# A nanobody against a four helix bundle protein

The surface this nanobody covers is made of two helices and the short loop leading into one of them, on a four helix bundle protein from an Oscillospiraceae bacterium. It mixes polar and acidic side chains with small patches of exposed hydrocarbon.

Target: MLKCIRGDIVKENKLIELSMDFSVSVLNAVDSIKGHYALINQIERSATSIGANIHEANYAQSKADFISKLQIALKETYETEYWLELFQKAGFLNEVTTKALLNQCGTIRRLLIASVNTAKNNK

Starting nanobody: QVQLAESGGGLVQPGGSLRLSCSASGGDLRFELMGWYRQAPGKQRELVASIFDDAGGITNYADSVKGRFTISRDNVEKRVYLEMNNLKPEDTAVYYCNAAVGRDTYWGQGTQVTVSS

Predicted complex (target, then binder):
């Protein structure tokens, strides 16, 4: 019970920080887009769900629950990357902002993969 | 119309420092992202650093400049700064100010930074 505080929390704190930052960045970026509100709702949902699931993983009742929450967050990173690319190709969002957001999302995705693998290998 | 003007480039020895400044004028746009790109001869333009508006000033840096360069912005004056420390010859490039909002991007004319003995 008390051992969870020292090792896994260090990785989770970085994921928590980065995913909160990413969520705010996406919300800020889409605020300037007019129209297309159904699509904006989709990217807002997927982007903010990343951080929400990482946050919930801190309250997991088992290792299996912890992994499940991180895997949901991981799925949401792939969906969010799709929406970002779509918004750029459709001309809703400029390439500069899109690349910045994709870079942030990719960093989170790679950390999630590492965290899931670490959790699966711990006994 | 939106115009971006860079200043602060120049010649400096390796290990030296420069501070780039960029001001935005024209229009009343509030930029969601401002930053600096650079282009060396024969290379593609690459991101150096960027900083978001209102999102707590979240920054992005190229790996090659982390720990040496610091980006900041003044939203009231519509300025963005790049503090460049411990400059290396590979930092030699034309540095471009950039600002972005919605579907639009804006670029400055560029300022030359040369790091040479």

All structures and binding effects here are computed, so however reasonable they look, none is a measurement. Numbering runs sequentially along each chain, without an antibody scheme. Mutations are always in the nanobody, and target residues are labelled as such.

At the outset, CDR1 and CDR2 lie across target helices D21–S32 and E95–Q104, while CDR3 follows the target's G91–N94 loop and reaches its V96. Each variant is built on, and compared with, the baseline, meaning the best design so far.

## Around target V96 and the adjoining loop

T105E changes a CDR3 threonine that rests against target N94 and V96. The variant scores far below the baseline. The calculation cannot place it reliably, so there are no contacts to explain the drop.

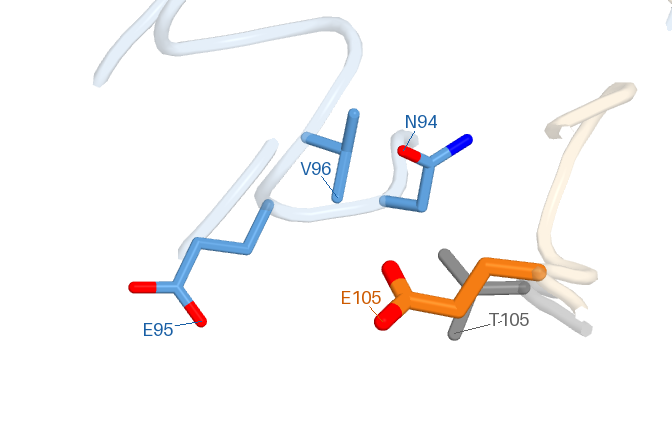
T105E beside target N94, E95 and V96, with the old side chain gray, the new one orange and target residues blue. Only one of the repeated predictions is pictured each time, with dashes for its possible hydrogen bonds; the description keeps to bonds found in a majority of the models.

E32Y, L33V and I58P come together. E32 hydrogen bonds to target S32 and T97, L33 contacts target V96 and T97, and I58 leans on target D21. The set is strongly disfavored and has no dependable binding mode. Shortening the leucine may loosen the packing, but any of the three could be responsible.

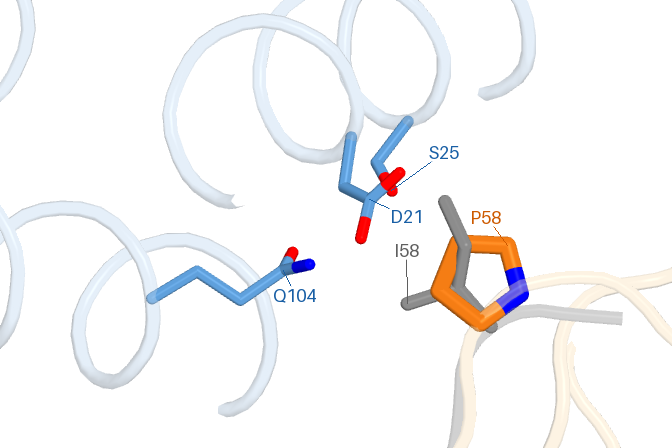
I58P, overlaid on the baseline pose, with target D21, S25 and Q104.

N98Q lengthens a CDR3 side chain that touches target V96. It scores far lower, and its position on the target is uncertain. Since the amide is preserved, the extra methylene may simply not fit.

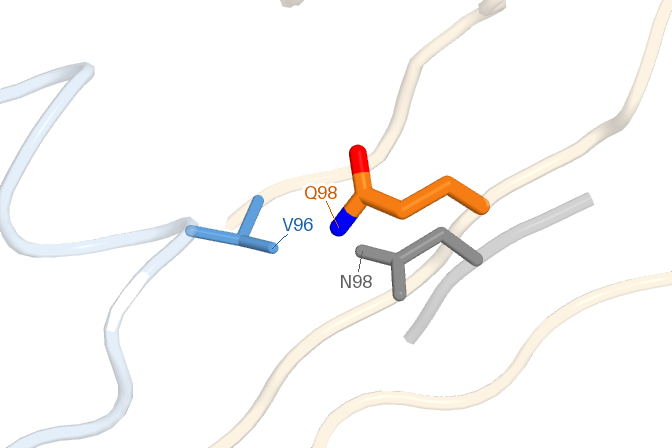
N98Q next to target V96.

The next variant combines F52V, D53G and A100S. F52 spans both helices at target S25, A100 and L101, D53 grazes target N28, and the nanobody's A100 meets target V96. The calculation heavily disfavors it and settles on no clear complex. Losing the broad aromatic ring is a plausible, though unisolated, cause.

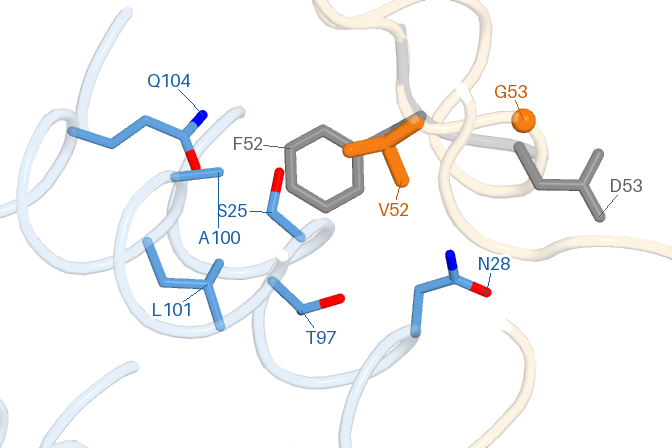
F52V and D53G, overlaid on the baseline pose, near target S25, N28, A100 and L101.

T105I replaces the hydroxyl facing target N94 and V96 with hydrocarbon. This scores far below the baseline, without a reliable pose. Perhaps the site needs a polar group despite the neighboring valine.

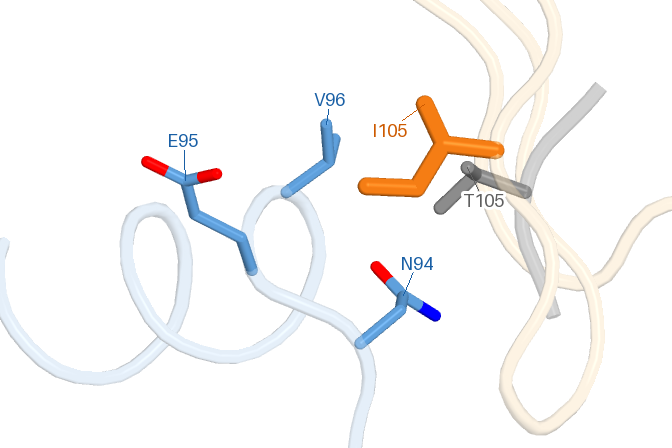
T105I with target N94, E95 and V96.

E32L, V101L and R103N alter CDR1 and CDR3 together. Besides E32's hydrogen bonds, they involve V101's light touch on target S32 and N94, and R103, which lies along target G91 and F92 and bonds to the G91 backbone. The result is strongly disfavored. Lost polar contacts could matter, but no trustworthy structure shows it.

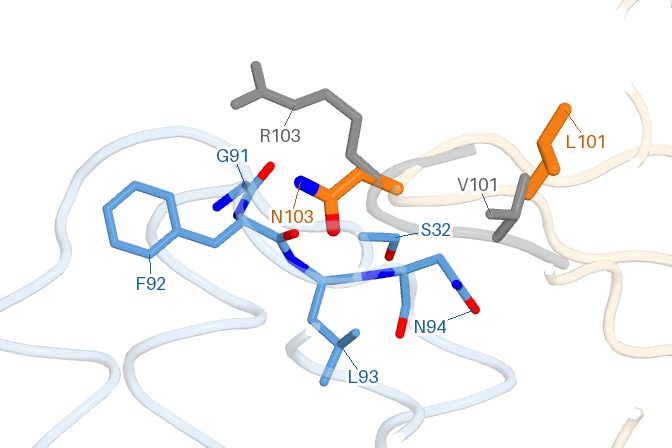
R103N and V101L, overlaid on the baseline pose, near target S32, G91, F92 and N94.

## The D21–S32 helix and its neighbors

G56S adds a side chain at a CDR2 position with no consistent target contact. It scores above the baseline and is carried forward. The serine lies against target D21 and V24 and hydrogen bonds to target S25. Nearby, D54 now bonds to target S25 and contacts target N28, while framework N60 bonds to target Q104. A small hydroxyl probably suits this polar helix face and helps seat the whole loop.

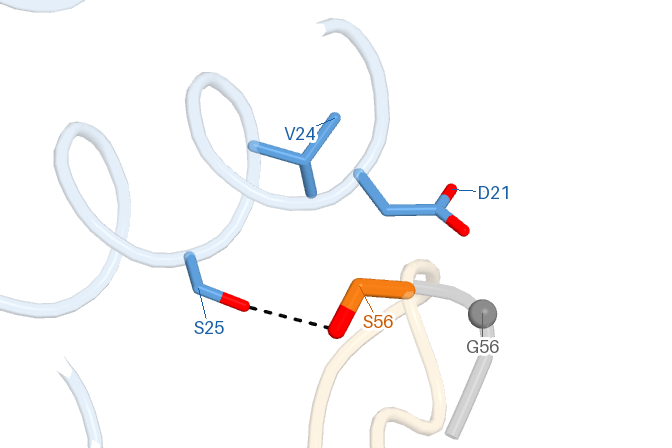
G56S against target D21, V24 and S25.

E32M, A55F and A100W install large hydrophobic groups. E32 bonds to target S32 and T97, A55 brushes target V24, and the nanobody's A100 contacts target V96. The variant falls far below the new baseline and cannot be docked with confidence. Crowding is a reasonable guess.

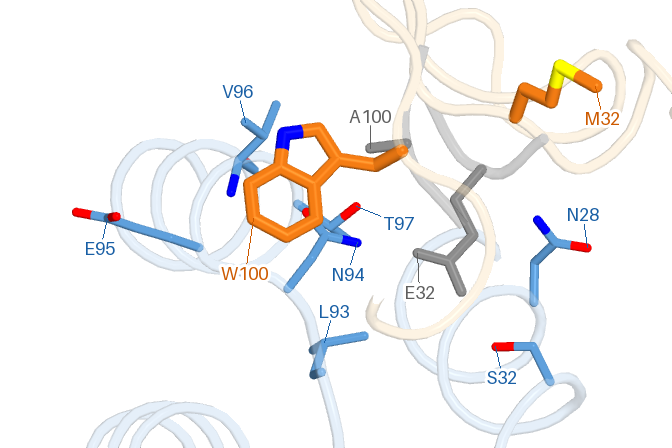
E32M and A100W, overlaid on the baseline pose, near target S32, V96 and T97.

F31M, S56Y and G102S follow. F31 has no stable contact, S56 bonds to target S25, and the G102 backbone bonds to target S32 and N94. The calculation strongly disfavors the trio and leaves its placement unresolved. Enlarging either of the two small contact residues could obstruct a close approach.

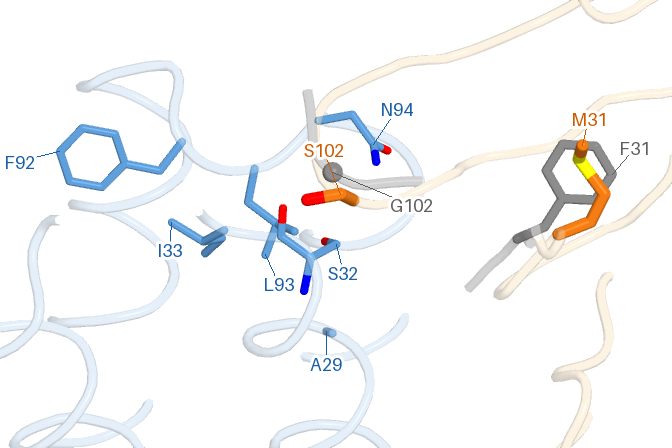
G102S and F31M, overlaid on the baseline pose, near target A29, S32 and N94.

I58P, on its own, replaces an isoleucine now touching target D21 and Q104. It scores far lower. The proline makes no lasting contact, D54 loses target S25 and N28, and E32 loses its bond to target T97. In this sequence, proline apparently shifts CDR2, with effects reaching CDR1.

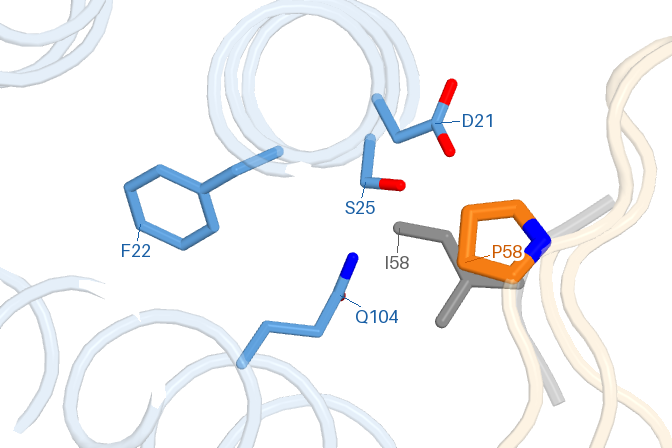
I58P near target D21, S25 and Q104.

D28N, E32N and T105E each add or remove a charge. The nanobody's D28 makes no regular contact, E32 bonds to target S32 and T97, and T105 rests on target N94 and V96. The combination is favored and becomes the baseline.

Position 28 stays clear of the target, and N32 contacts target A29 and T97 without the old hydrogen bonds. E105 keeps the threonine's contacts and bonds to the backbone of target E95 and V96, while N98 regains contact with that valine. A helix's first turn exposes backbone NH groups that suit a carboxylate, which may offset repulsion from target E95. Yet T105E alone was strongly disfavored earlier, so its value seems to depend on context, and no single mutation can take the credit.

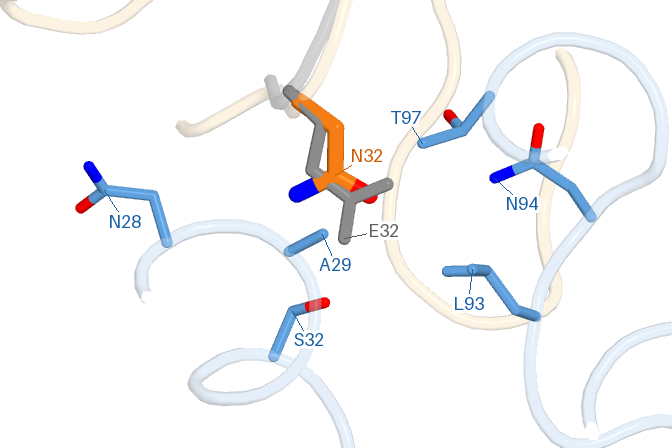
E32N among target N28, A29, S32 and T97.

## CDR3 at target N94 and CDR2 across the helices

G102N puts a side chain on the glycine whose backbone bonds to target S32 and N94. It scores far below the baseline. The backbone bonds to N94 survive, and the asparagine side chain bonds to S32, so the contacts offer little explanation. The loop may need glycine's conformational freedom.

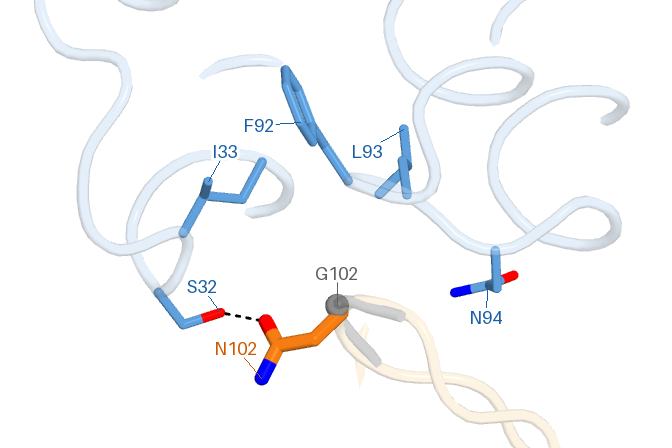
G102N beside target S32 and N94.

G102N is next joined by R103H and E105I. Along with the glycine's backbone contacts, these involve R103, on target G91 and F92, and E105, bonded to the target's E95–V96 backbone. The variant is heavily disfavored. H103 only skims the loop, I105 keeps the packing but cannot make the glutamate's bonds, and N98 leaves target V96. A new bond from the T59 backbone to target Q104 evidently does not compensate, though G102N alone could account for the drop.

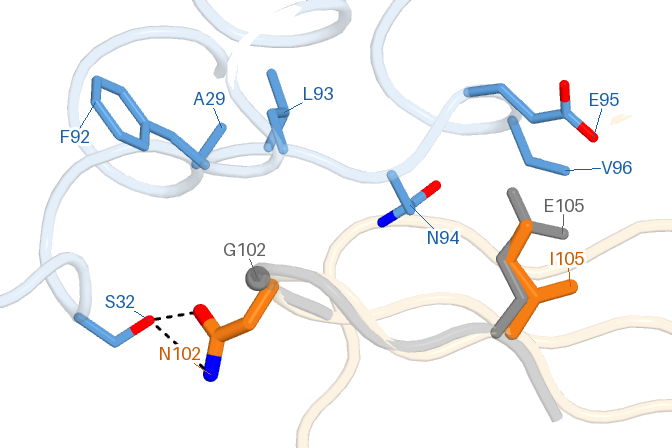
G102N and E105I with target S32, N94, E95 and V96.

D54Y, I58T and G102R change D54, on target S25 and N28, I58, on target D21 and Q104, and the glycine beside target N94. Together they score far lower. Y54 loses steady contact, T58 hardly reaches its partners, and N32 leaves target T97. R102 keeps the backbone bonds to N94, and F52 gains target Q104. A looser CDR2 and the missing glycine may both contribute.

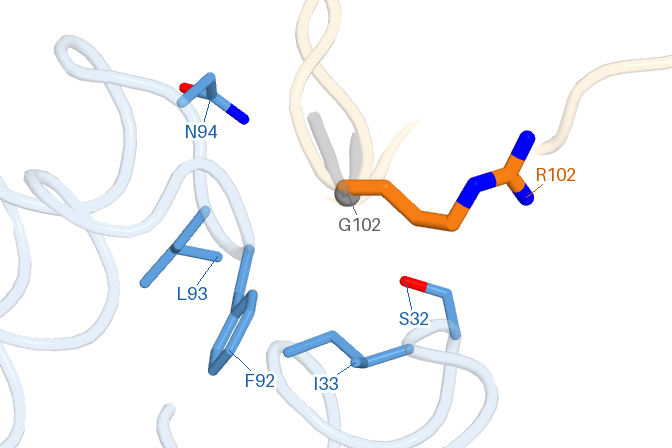
G102R near target S32 and N94.

D54W, S56N and R103G replace both residues bonded to target S25 and the arginine lying on target F92. The calculation disfavors this by a wide margin and yields no credible pose. Disturbing both ends of the interface at once may be too much.

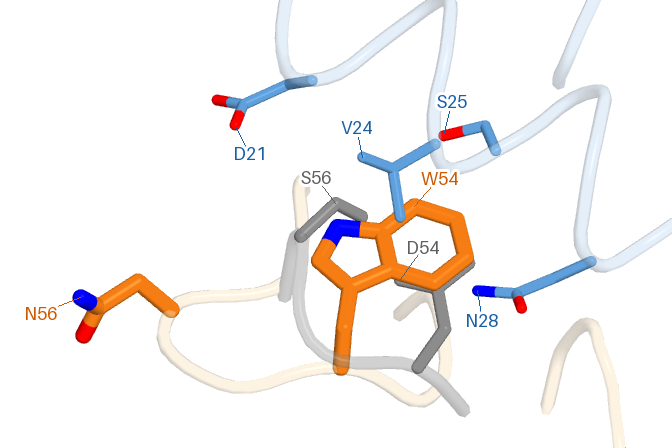
D54W and S56N facing target D21, V24, S25 and N28.

S56I, G102P and E105D all affect hydrogen bonding, to target S25, to target S32 and N94, and to the target's E95–V96 backbone, respectively. The variant lands far below the baseline, its placement uncertain. Isoleucine lacks a hydroxyl, proline lacks a backbone NH, and aspartate has a shorter reach, any of which could matter.

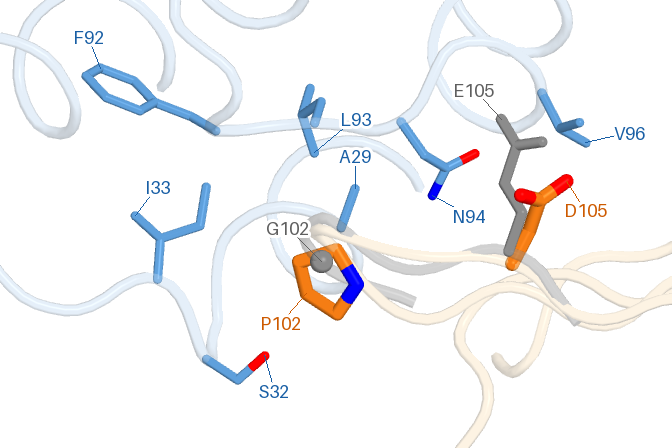
G102P and E105D near target S32, N94 and V96.

D53I, D54T and I58P rework CDR2. D53 has no persistent contact, D54 engages target S25 and N28, and I58 touches target D21 and Q104. This variant scores above the baseline and replaces it.

I53 brushes target N28, T54 nestles against target V24 and N28, and P58 rests on target D21. S56 trades its bond to target S25 for one to D21. F52 reaches target Q104, Y37 meets target V96, and N32 leaves target T97 while bonding to the target's N28 backbone. Since proline alone was strongly disfavored, the loop probably accommodates it only in a changed context. Removing two aspartates near acidic target D21 may also help.

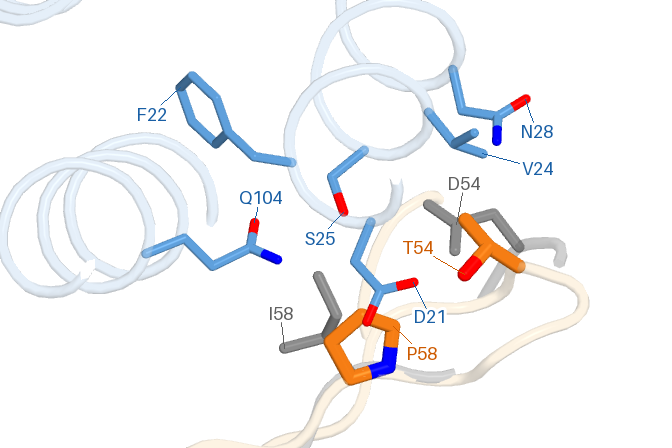
D54T and I58P with target D21, V24, N28 and Q104.

N32M, S56D and P58G replace the residue bonded to the target's N28 backbone and both residues touching target D21. The set is strongly disfavored, with no well-defined complex. An aspartate facing D21 invites repulsion and glycine loosens the loop, but their effects cannot be separated from the methionine's.

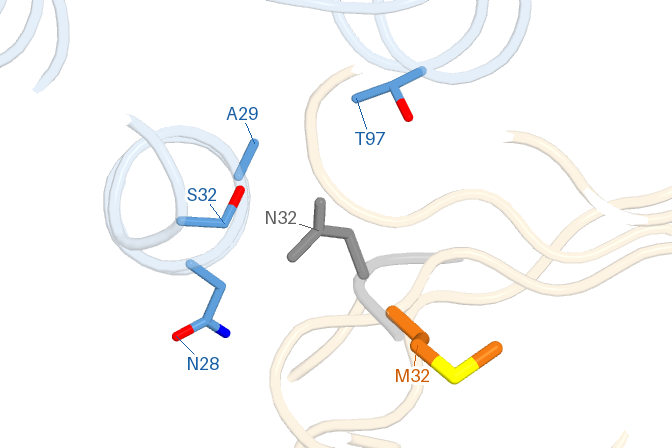
N32M near target N28, A29, S32 and T97.

## What the target asks of a binder

The best design carries D28N, E32N, D53I, D54T, G56S, I58P and T105E. It scores far above the starting nanobody, with a confidently predicted interface.

Final nanobody: QVQLAESGGGLVQPGGSLRLSCSASGGNLRFNLMGWYRQAPGKQRELVASIFITASGPTNYADSVKGRFTISRDNVEKRVYLEMNNLKPEDTAVYYCNAAVGRDEYWGQGTQVTVSS

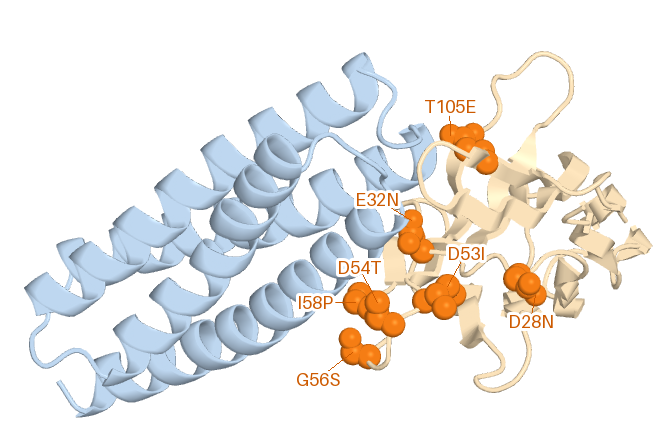
The final complex, with the target pale blue, the nanobody pale orange and side chains that differ from the start as orange spheres.

The predictions favor close packing around target V96, supplied by the nanobody's L33, Y37, N98, E105 and W107, with aromatic F52 bridging the two helices. In CDR3 they favor glycine at 102, bonded through its backbone to target N94, and retain R103 against target F92. In this sequence, glutamate at 105 suits the exposed backbone of target E95 and V96.

Along the target's D21–S32 helix, they favor compact side chains: serine at 56, supported by a single mutation, and N32, T54 and P58, supported only in combination.

The clearest things to avoid are replacing G102, lengthening N98 and putting isoleucine at 105. Large aromatics at 54–56 appear only in disfavored variants, though always alongside other changes. E105 and P58 are best kept with their accompanying mutations, since each scored far below the baseline when introduced alone.